# Designing a nanobody against Enterococcus DhaM

The target is DhaM, the phosphoryl donor subunit of dihydroxyacetone kinase from Enterococcus.

Target sequence: MNGILLVSHSKKITDGLKEMIEEMIGTDSKASIYSLGGMEDGRLGTSATKILDGIQECKDFRNIFIFCDIGSAVLSAEVAIEMASEELLKKIMLIDAPLVEGAFTVSVQASVMNSKEDILKDILSYY

Starting nanobody, numbered sequentially along the chain: DVQLQASGGGSVQAGGSLRLSCVASQNTSSFNFMGWYRQVPGSQRERVALILRLYTSYAGSVEGRFTISRDNAKNSIYLQMNNLKPEDSAVYYCRAINGEDYWGQGTQVTVSS

The predicted pose of the binder on its target:
């Protein structure tokens, strides 16, 4: 039960990435993939509120991993982290890795593992 | 196994300044979240300031008077506290998160009128 939160200025990018990951790991795994790119209405941009809603959907999960494409998406994710409850903060990891490669790598490990250390072991060795 | 060491507390008169420091005992360059919290006896810890990679935020009661900063090369954060008031008296704790939640043991700040 791990949340994988995909953040980009483009909803189409995160929708496509979610589809590709789910084709590889299936939809009945320990990893749940969330497409959070774009604004609430689907326009280009990022929304801290949309990201926070994704975090809240994962409130009962063991780990929440966030991946962003560029710097302004990182800022929106950080605003969402600031808005999250104090208890959720320890579950949230904003991963400093390329969106596509990082999200695939972590999703594969998170689909079968629960431990944050085990899930992130391979990504730490590459990045 | 990460240890956080908070220091820089002490006694000052109202209107004075203090600078708190918090250093991590290990090389933990991946902290996504660091911050300062404070607690008076009988109350819950309250967030005072936080610093993320690109974002900082302050409690309304200290905004404009306190400044958080970070030195990533030293794995340290600081809290510059200016124009101190008696209601700022508390034990100040630093916090760091990298998937695990770490707290320092705290440093006492006492502001007299």
């Amino acid at each position: 039960m791990n949340g994988i939160l995909l953040v980009s200025h483009s909803k189409k990018i995160t929708d496509g990435l979610k589809e590709m990951i789910e084709e590889m790991i299936g939809t009945d795994s320990k990893a749940s993939i969330y497409s959070l790119g774009g604004m609430e209405d689907g326009r280009l941009g990022t929304s801290a509120t949309k990201i926070l809603d994704g975090i809240q959907e994962c409130k009962d999960f063991r780990n929440i991993f966030i991946f962003c494409d560029i710097g302004s998406a990182v800022l929106s994710a950080e605003v969402a982290i600031e808005m999250a409850s104090e208890e959720l903060l320890k579950k949230i990891m904003l991963i400093d890795a390329p969106l596509v490669e990082g999200a695939f790598t972590v999703s594969v490990q998170a689909s079968v593992m629960n431990s944050k250390e085990d899930i992130l072991k391979d990504i730490l060795s590459y990045y | 196994d990460v240890q956080l060491q908070a220091s820089g507390g002490g006694s000052v008169q109202a209107g004075g300044s203090l600078r708190l420091s918090c250093v991590a005992s290990q090389n933990t360059s991946s902290f996504n979240f660091m911050g300062w919290y404070r607690q008076v006896p009988g109350s819950q810890r309250e967030r005072v300031a936080l610093i993320l990679r690109l974002y900082t935020s302050y409690a309304g009661s200290v905004e404009g008077r306190f400044t958080i900063s970070r030195d990533n090369a030293k794995n340290s954060i600081y809290l510059q506290m200016n124009n101190l008031k008696p209601e700022d008296s508390a034990v100040y704790y630093c916090r760091a998160i990298n998937g695990e939640d770490y707290w320092g043991q705290g440093t006492q700040v006492t502001v007299s009128s």

All structures and binding outcomes here are computed predictions, with no affinity measurements behind them.

## 1. What does Y55I do in CDR2?

The replacement is predicted to be advantageous. Isoleucine gives up the tyrosine's hydrogen bond to the target's E82 and its contact with L75, but still lies against E78, V79 and E82 and keeps the backbone hydrogen bond to E78. The binder's L54 also gains contact with E78, so a compact side chain may let the loop sit closer to this helix. Y55I joins the baseline.

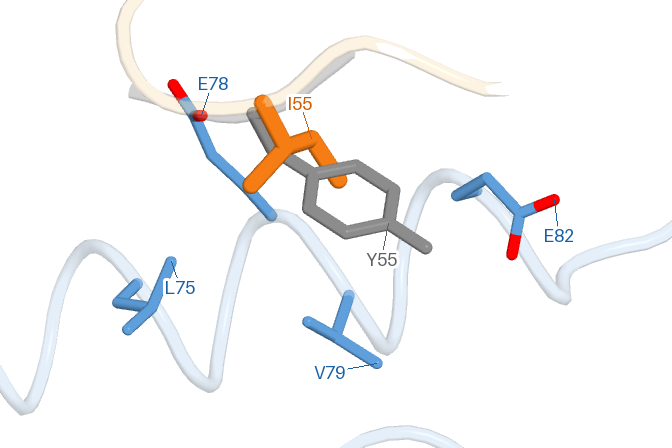
Y55I beside target residues L75, E78, V79 and E82, with the old side chain gray, the new one orange and the target's residues blue. Throughout, dashed lines are the polar contacts of just the one model drawn; the text goes by what most predictions agree on, which may be fewer bonds.

## 2. How does E100Y fare in CDR3?

It ranks far worse, and the baseline stays. Glutamate forms a salt bridge with the target's K116, whereas tyrosine finds no lasting partner. Losing that charge pair with nothing in return is a likely cause.

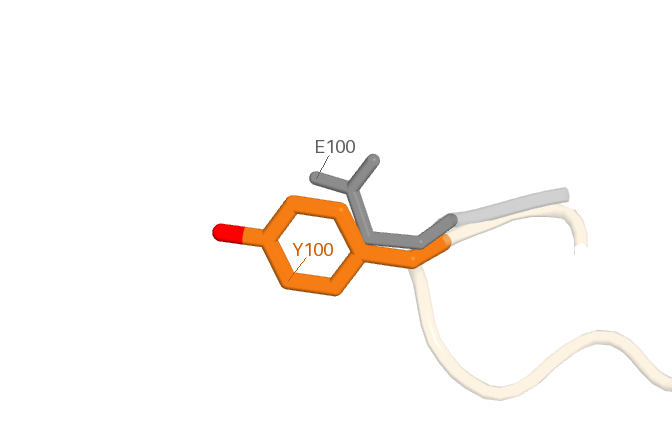
E100Y, with the old binder laid onto the new pose and no target residue near enough to draw.

## 3. What follows from L52V+R53I in CDR2?

The pair is predicted to be severely damaging and is dropped. In the baseline, L52 rests against the target's E78 and I81, while R53 makes a backbone hydrogen bond to E78 and a salt bridge with D96. Valine is shorter and isoleucine uncharged, but the variant has no reliable placement on the target, so their effects cannot be separated.

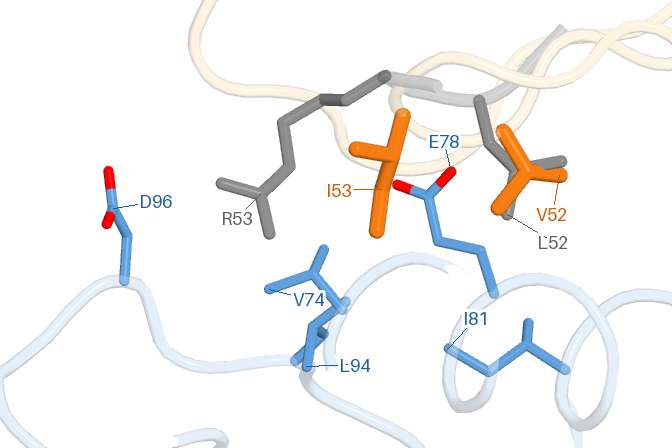
L52V+R53I laid onto the earlier design's pose, near target residues V74, E78, I81, L94 and D96.

## 4. What about R53S?

This variant underperforms in silico, so arginine stays. Serine loses the links to the target's E78 and D96 and only grazes T49. Reaching the acidic loop residue D96 probably takes a long, positive side chain.

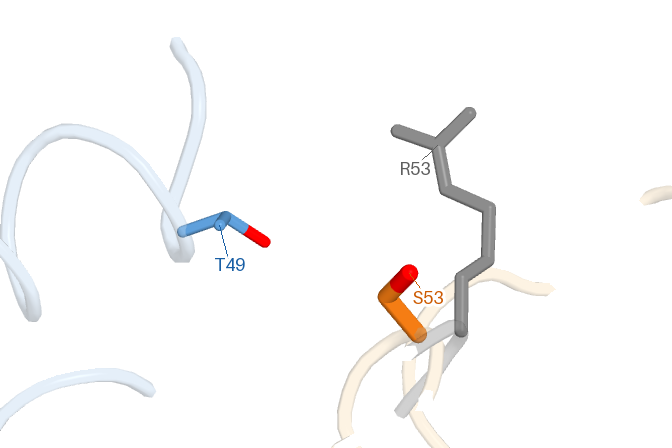
R53S and target residue T49, with the old binder laid onto the new pose.

## 5. Where does L52N+R95K+D101Y lead?

It ranks far worse and is set aside. The nanobody binds differently in the model, leaving its contacts with the target's E78, I81, E86 and K90. In CDR2, N52 now hydrogen-bonds to the target's T105. In CDR3, K95 pairs with the target's E23, and Y101 lies against M20 and E23, with a hydrogen bond to the M20 backbone. These new contacts apparently cannot make up for the old ones.

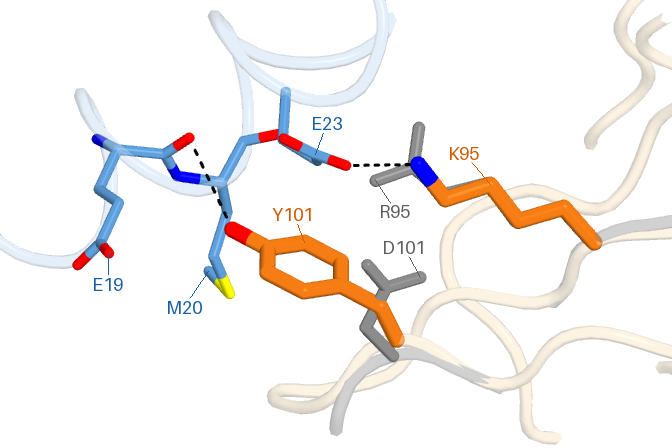
R95K+D101Y near target residues E19, M20 and E23, with the old binder laid onto the new pose.

## 6. What is the effect of F33Y+S57N+I97V?

The variant underperforms heavily in silico and is not kept. In CDR1, Y33 still touches the target's L89, and in CDR2, N57 preserves the hydrogen bond to E82. In CDR3, the shorter V97 moves from the target's L89 to K90. Less cover for the hydrophobic L89 may contribute, but such modest changes do not explain so large a drop.

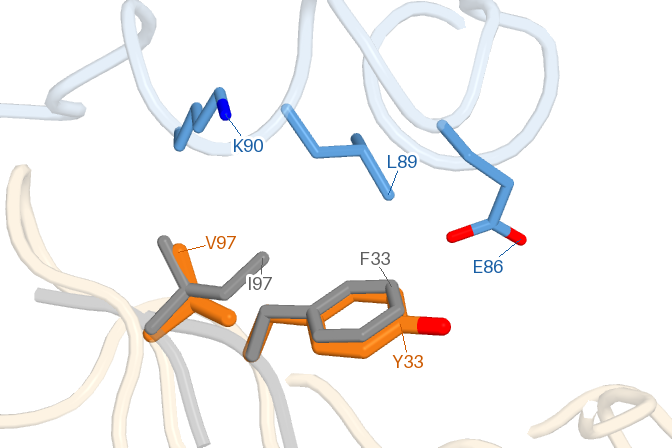
F33Y+I97V beside target residues E86, L89 and K90.

## 7. How does L50I+G99I compare?

It outperforms the baseline in silico and takes its place. In CDR2, I50 touches the target's E82 just as leucine does. In CDR3, I99 keeps glycine's backbone hydrogen bond to the target's K116 and adds side-chain contact with K116 and L124, while the binder's N32 loses its packing against L94. Filling space beside a leucine is a plausible benefit, though neither replacement is tested alone.

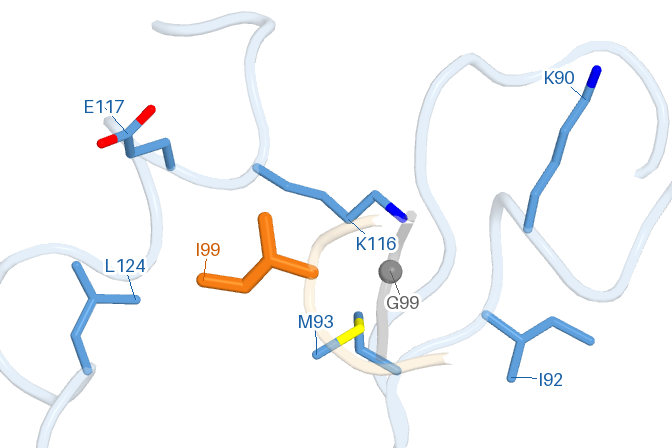
G99I among target residues K90, I92, M93, K116, E117 and L124.

## 8. What happens with I97F in CDR3?

A large drop in rank follows, and the baseline is unchanged. The ring leaves the target's L89 for K90 and M93. The binder's R47 gains a salt bridge with the target's E82, but I50 loses contact with E82, I99 with L124 and D101 with K90. In this setting, the bulkier residue seems to unsettle other parts of the interface.

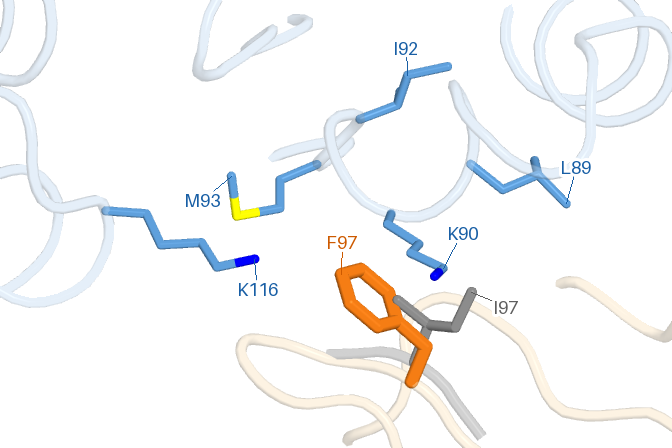
I97F among target residues L89, K90, I92, M93 and K116.

## 9. What does L54R+I97L+I99A bring?

It is predicted to be very damaging and is discarded. No trustworthy complex emerges. The replacements put a charge beside the target's V74 and L75, reshape the side chain next to L89 and shorten the one reaching L124. Any of these could disturb hydrophobic packing.

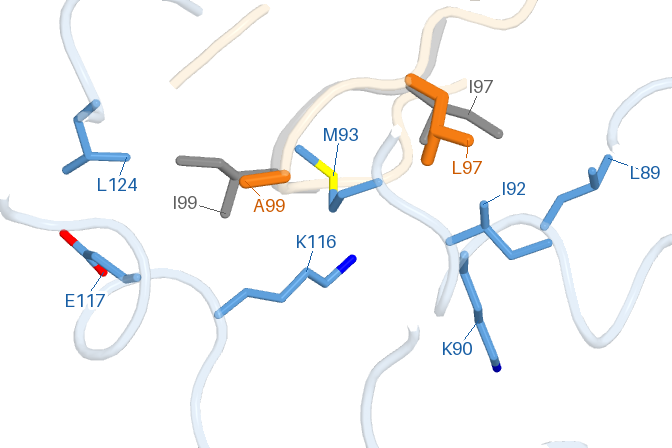
I97L+I99A laid onto the earlier design's pose, near target residues L89, K90, I92, M93, K116, E117 and L124.

## 10. How does F33W do in CDR1?

Tryptophan ranks worse, so phenylalanine remains. The larger ring keeps the target's L89 and also reaches I81 and E82, and the binder's R47 gains a salt bridge with E82. However, the binder's I99 loses the target's L124, which suggests that extra bulk here comes at the expense of CDR3's fit.

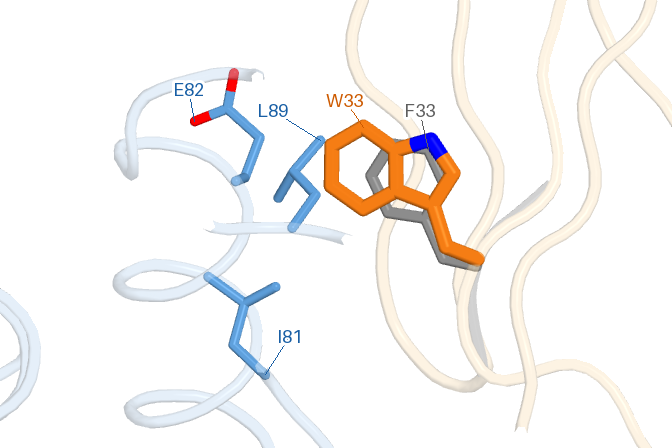
F33W beside target residues I81, E82 and L89.

## 11. What comes of N32Q+I50L+I97F?

The combination is predicted to be advantageous and becomes the baseline. In CDR1, the longer Q32 hydrogen-bonds to the backbone of the target's I92 as well as L94, both in a strand. The restored L50 still touches the target's E82, and F97 moves from L89 to K90. The binder's I99 extends its contact to the target's L120 and R47 gains a salt bridge with E82, while D101 loses K90.

I97F alone ranks far worse in variant 8, so its effect appears to depend on the accompanying residues. Glutamine's hold on the strand may help, but no single replacement can take the credit.

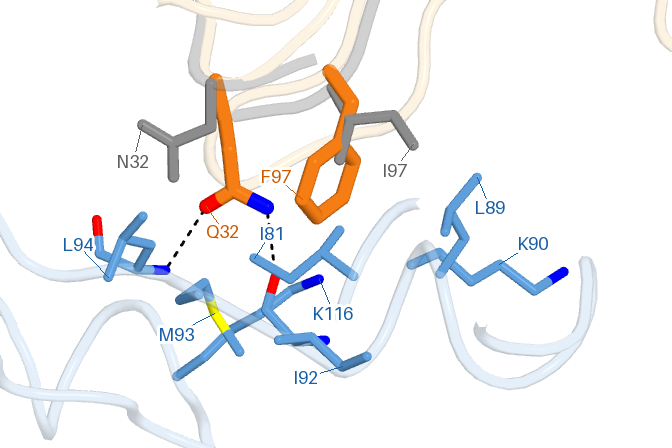
N32Q+I97F among target residues I81, L89, K90, I92, M93, L94 and K116.

## 12. What is the result of I55G+S57G+R95D?

It underperforms in silico and is not adopted. G55 makes a backbone hydrogen bond to the target's E78 but lacks isoleucine's packing along the helix, and G57 hardly reaches E82. D95 trades arginine's salt bridge with the target's E86 for one with K90, which the binder's F33 and D101 also engage. Meanwhile, the binder's R47 and R53 lose their salt bridges with E82 and D96, respectively. The gains around K90 seem insufficient to offset the losses.

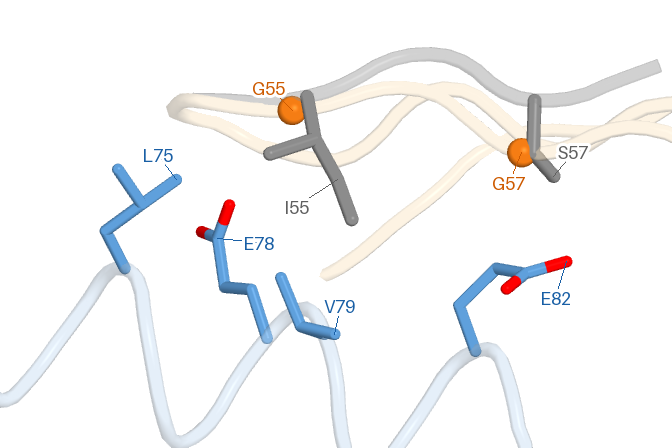
I55G+S57G beside target residues L75, E78, V79 and E82.

## 13. What does L54R do by itself?

It ranks worse, and leucine stays. Arginine retains the contacts with the target's V74, L75 and E78 and adds G71, so lost contacts are not the explanation. A charged group may simply be a poor match for the nonpolar V74 and L75.

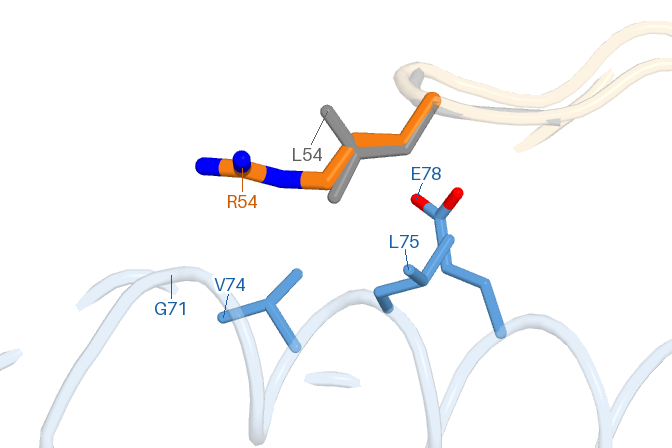
L54R beside target residues G71, V74, L75 and E78.

## 14. How does F33L+L54I+S57G turn out?

The variant falls far below the baseline in silico and is dropped. Its position on the target is uncertain. It removes the ring beside the target's L89, changes the branching next to V74 and L75, and deletes the hydroxyl that bonds to E82, but the cost of each is unknown.

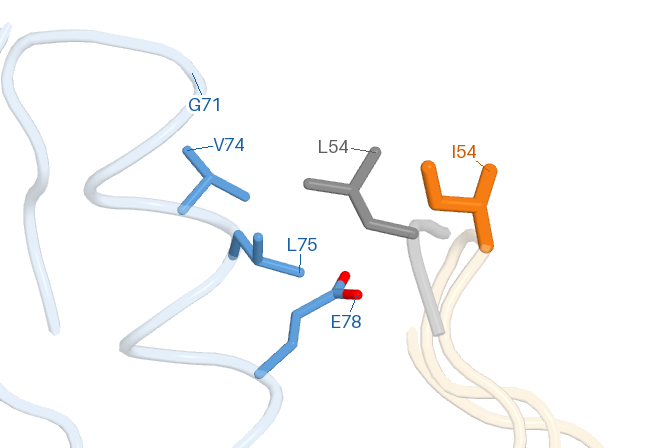
L54I laid onto the earlier design's pose, near target residues G71, V74, L75 and E78.

## 15. What about R53S+F97Y+I99T?

This set is predicted to be severely damaging, leaving the baseline in place. No dependable binding arrangement is found. R53S, already unfavorable alone, removes the charge facing the target's D96. The other replacements add polar groups beside the target's K90 and its L120 and L124, which may compound the loss.

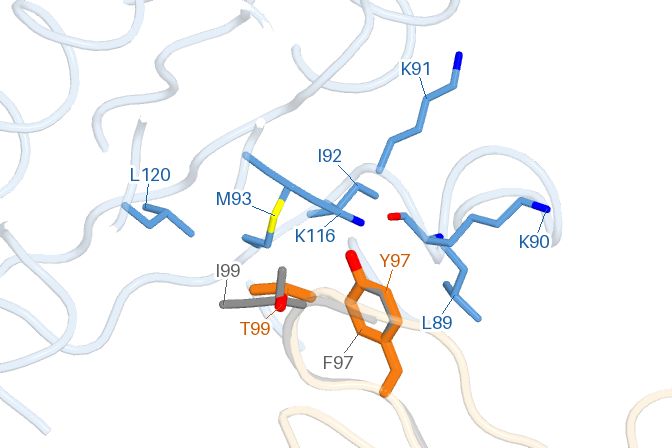
F97Y+I99T laid onto the earlier design's pose, near target residues L89, K90, K91, I92, M93, K116 and L120.

## 16. What does S57G do by itself?

It is predicted to be tolerated, ranking about level with the baseline, which keeps serine. Glycine loses the hydrogen bond to the target's E82, while the binder's L52 gains contact with that residue. The hydroxyl thus looks dispensable, and the drops in variants 12 and 14 probably owe more to their other replacements.

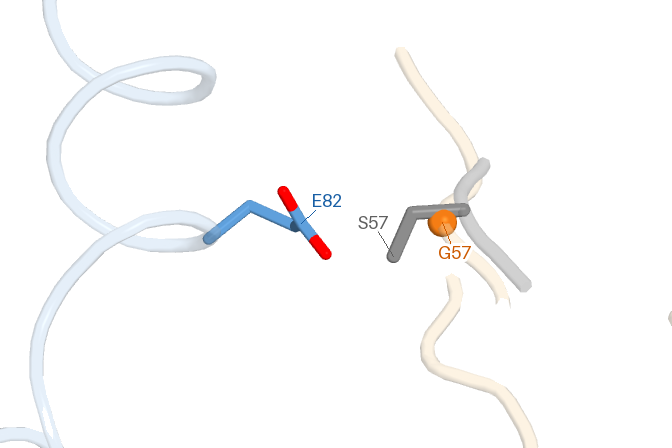
S57G beside target residue E82.

## 17. How does R53Y fare?

It ranks far worse and is not carried forward. The model cannot place this variant with any certainty. Tyrosine is large but cannot form a salt bridge with the target's D96. Together with R53S, this suggests that position 53 needs charge as well as reach.

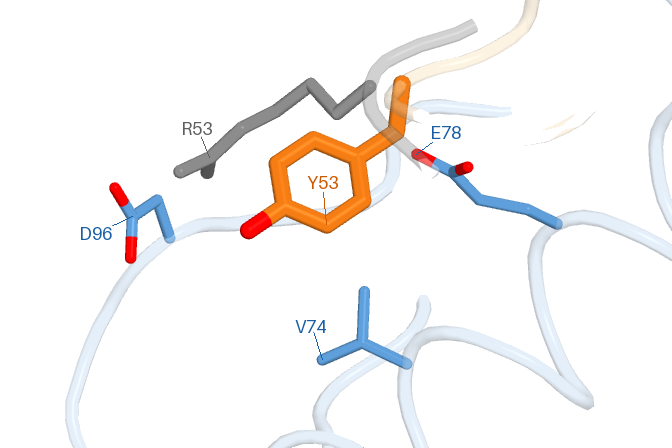
R53Y laid onto the earlier design's pose, near target residues V74, E78 and D96.

## 18. What follows from L52S+S57L+F97L?

The variant underperforms by a wide margin in silico and is discarded. It yields no convincing complex. Serine removes nonpolar bulk facing the target's E78 and I81, one leucine replaces the hydroxyl beside E82, and the other replaces the ring against K90. Every variant altering L52 ranks far worse, though always with other replacements present.

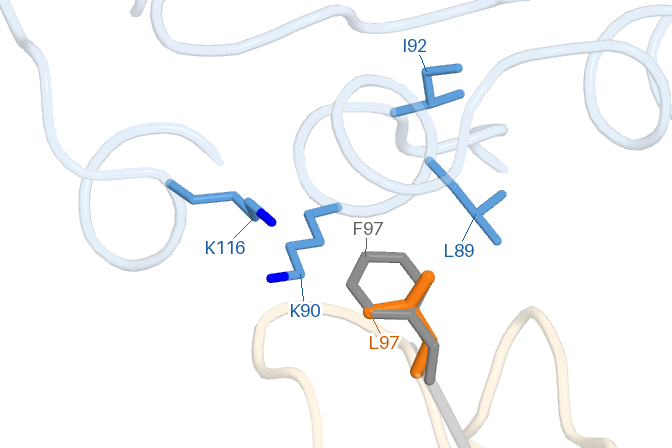
F97L near target residues L89, K90, I92 and K116.

## 19. What is the effect of R95L in CDR3?

It is predicted to be damaging, so arginine is retained. Leucine cannot form the salt bridge with the target's E86 and only brushes K90. The binder's D101 gains a salt bridge with K90, but R47 loses its own with E82, and L52 loses I81. R95 therefore seems to help align the wider interface.

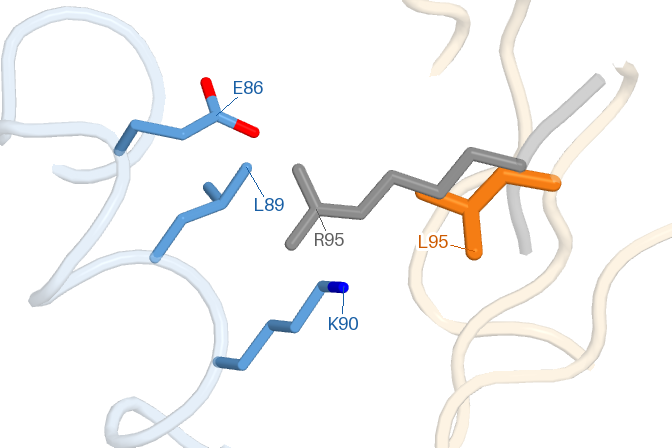
R95L beside target residues E86, L89 and K90.

## The best design

Variant 11 is the best overall and ranks far better than the start, with a confidently predicted interface. It carries N32Q+Y55I+I97F+G99I, with position 50 back at leucine.

Final sequence: DVQLQASGGGSVQAGGSLRLSCVASQNTSSFQFMGWYRQVPGSQRERVALILRLITSYAGSVEGRFTISRDNAKNSIYLQMNNLKPEDSAVYYCRAFNIEDYWGQGTQVTVSS

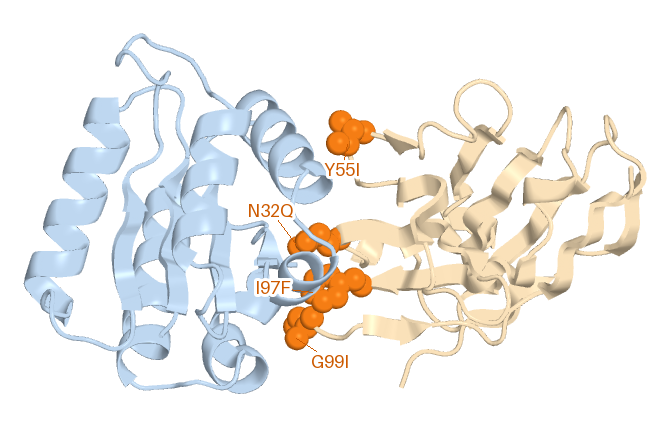
The whole final complex, with the target pale blue, the binder pale orange and side chains that differ from the start as orange spheres.

## What this target wants

The predictions favor positive side chains facing the target's acidic residues: the binder's R53 at D96, R95 at E86, and framework R47 at E82 and E86. Framework Y37 adds a hydrogen bond to E86, although neither framework position is varied here.

Along the target's helix from V74 to E82, they favor aliphatic side chains in CDR2, namely L50, L52, L54 and I55, while S57 can give way to glycine. Elsewhere, the best model places the binder's F33 against L89, Q32 on the backbone of I92 and L94, and I99 against K116, L120 and L124. Its F97, beside the target's K90, is favored only in combination with N32Q+I50L.

The predictions argue against removing the charge at binder position 53 or 95, placing arginine at 54, or enlarging 33 to tryptophan. Tyrosine at 100 is also disfavored, though the retained E100 sits near the like charge of the target's E117 in the final model. Throughout, a new contact is worth judging by what the rest of the interface gives up for it.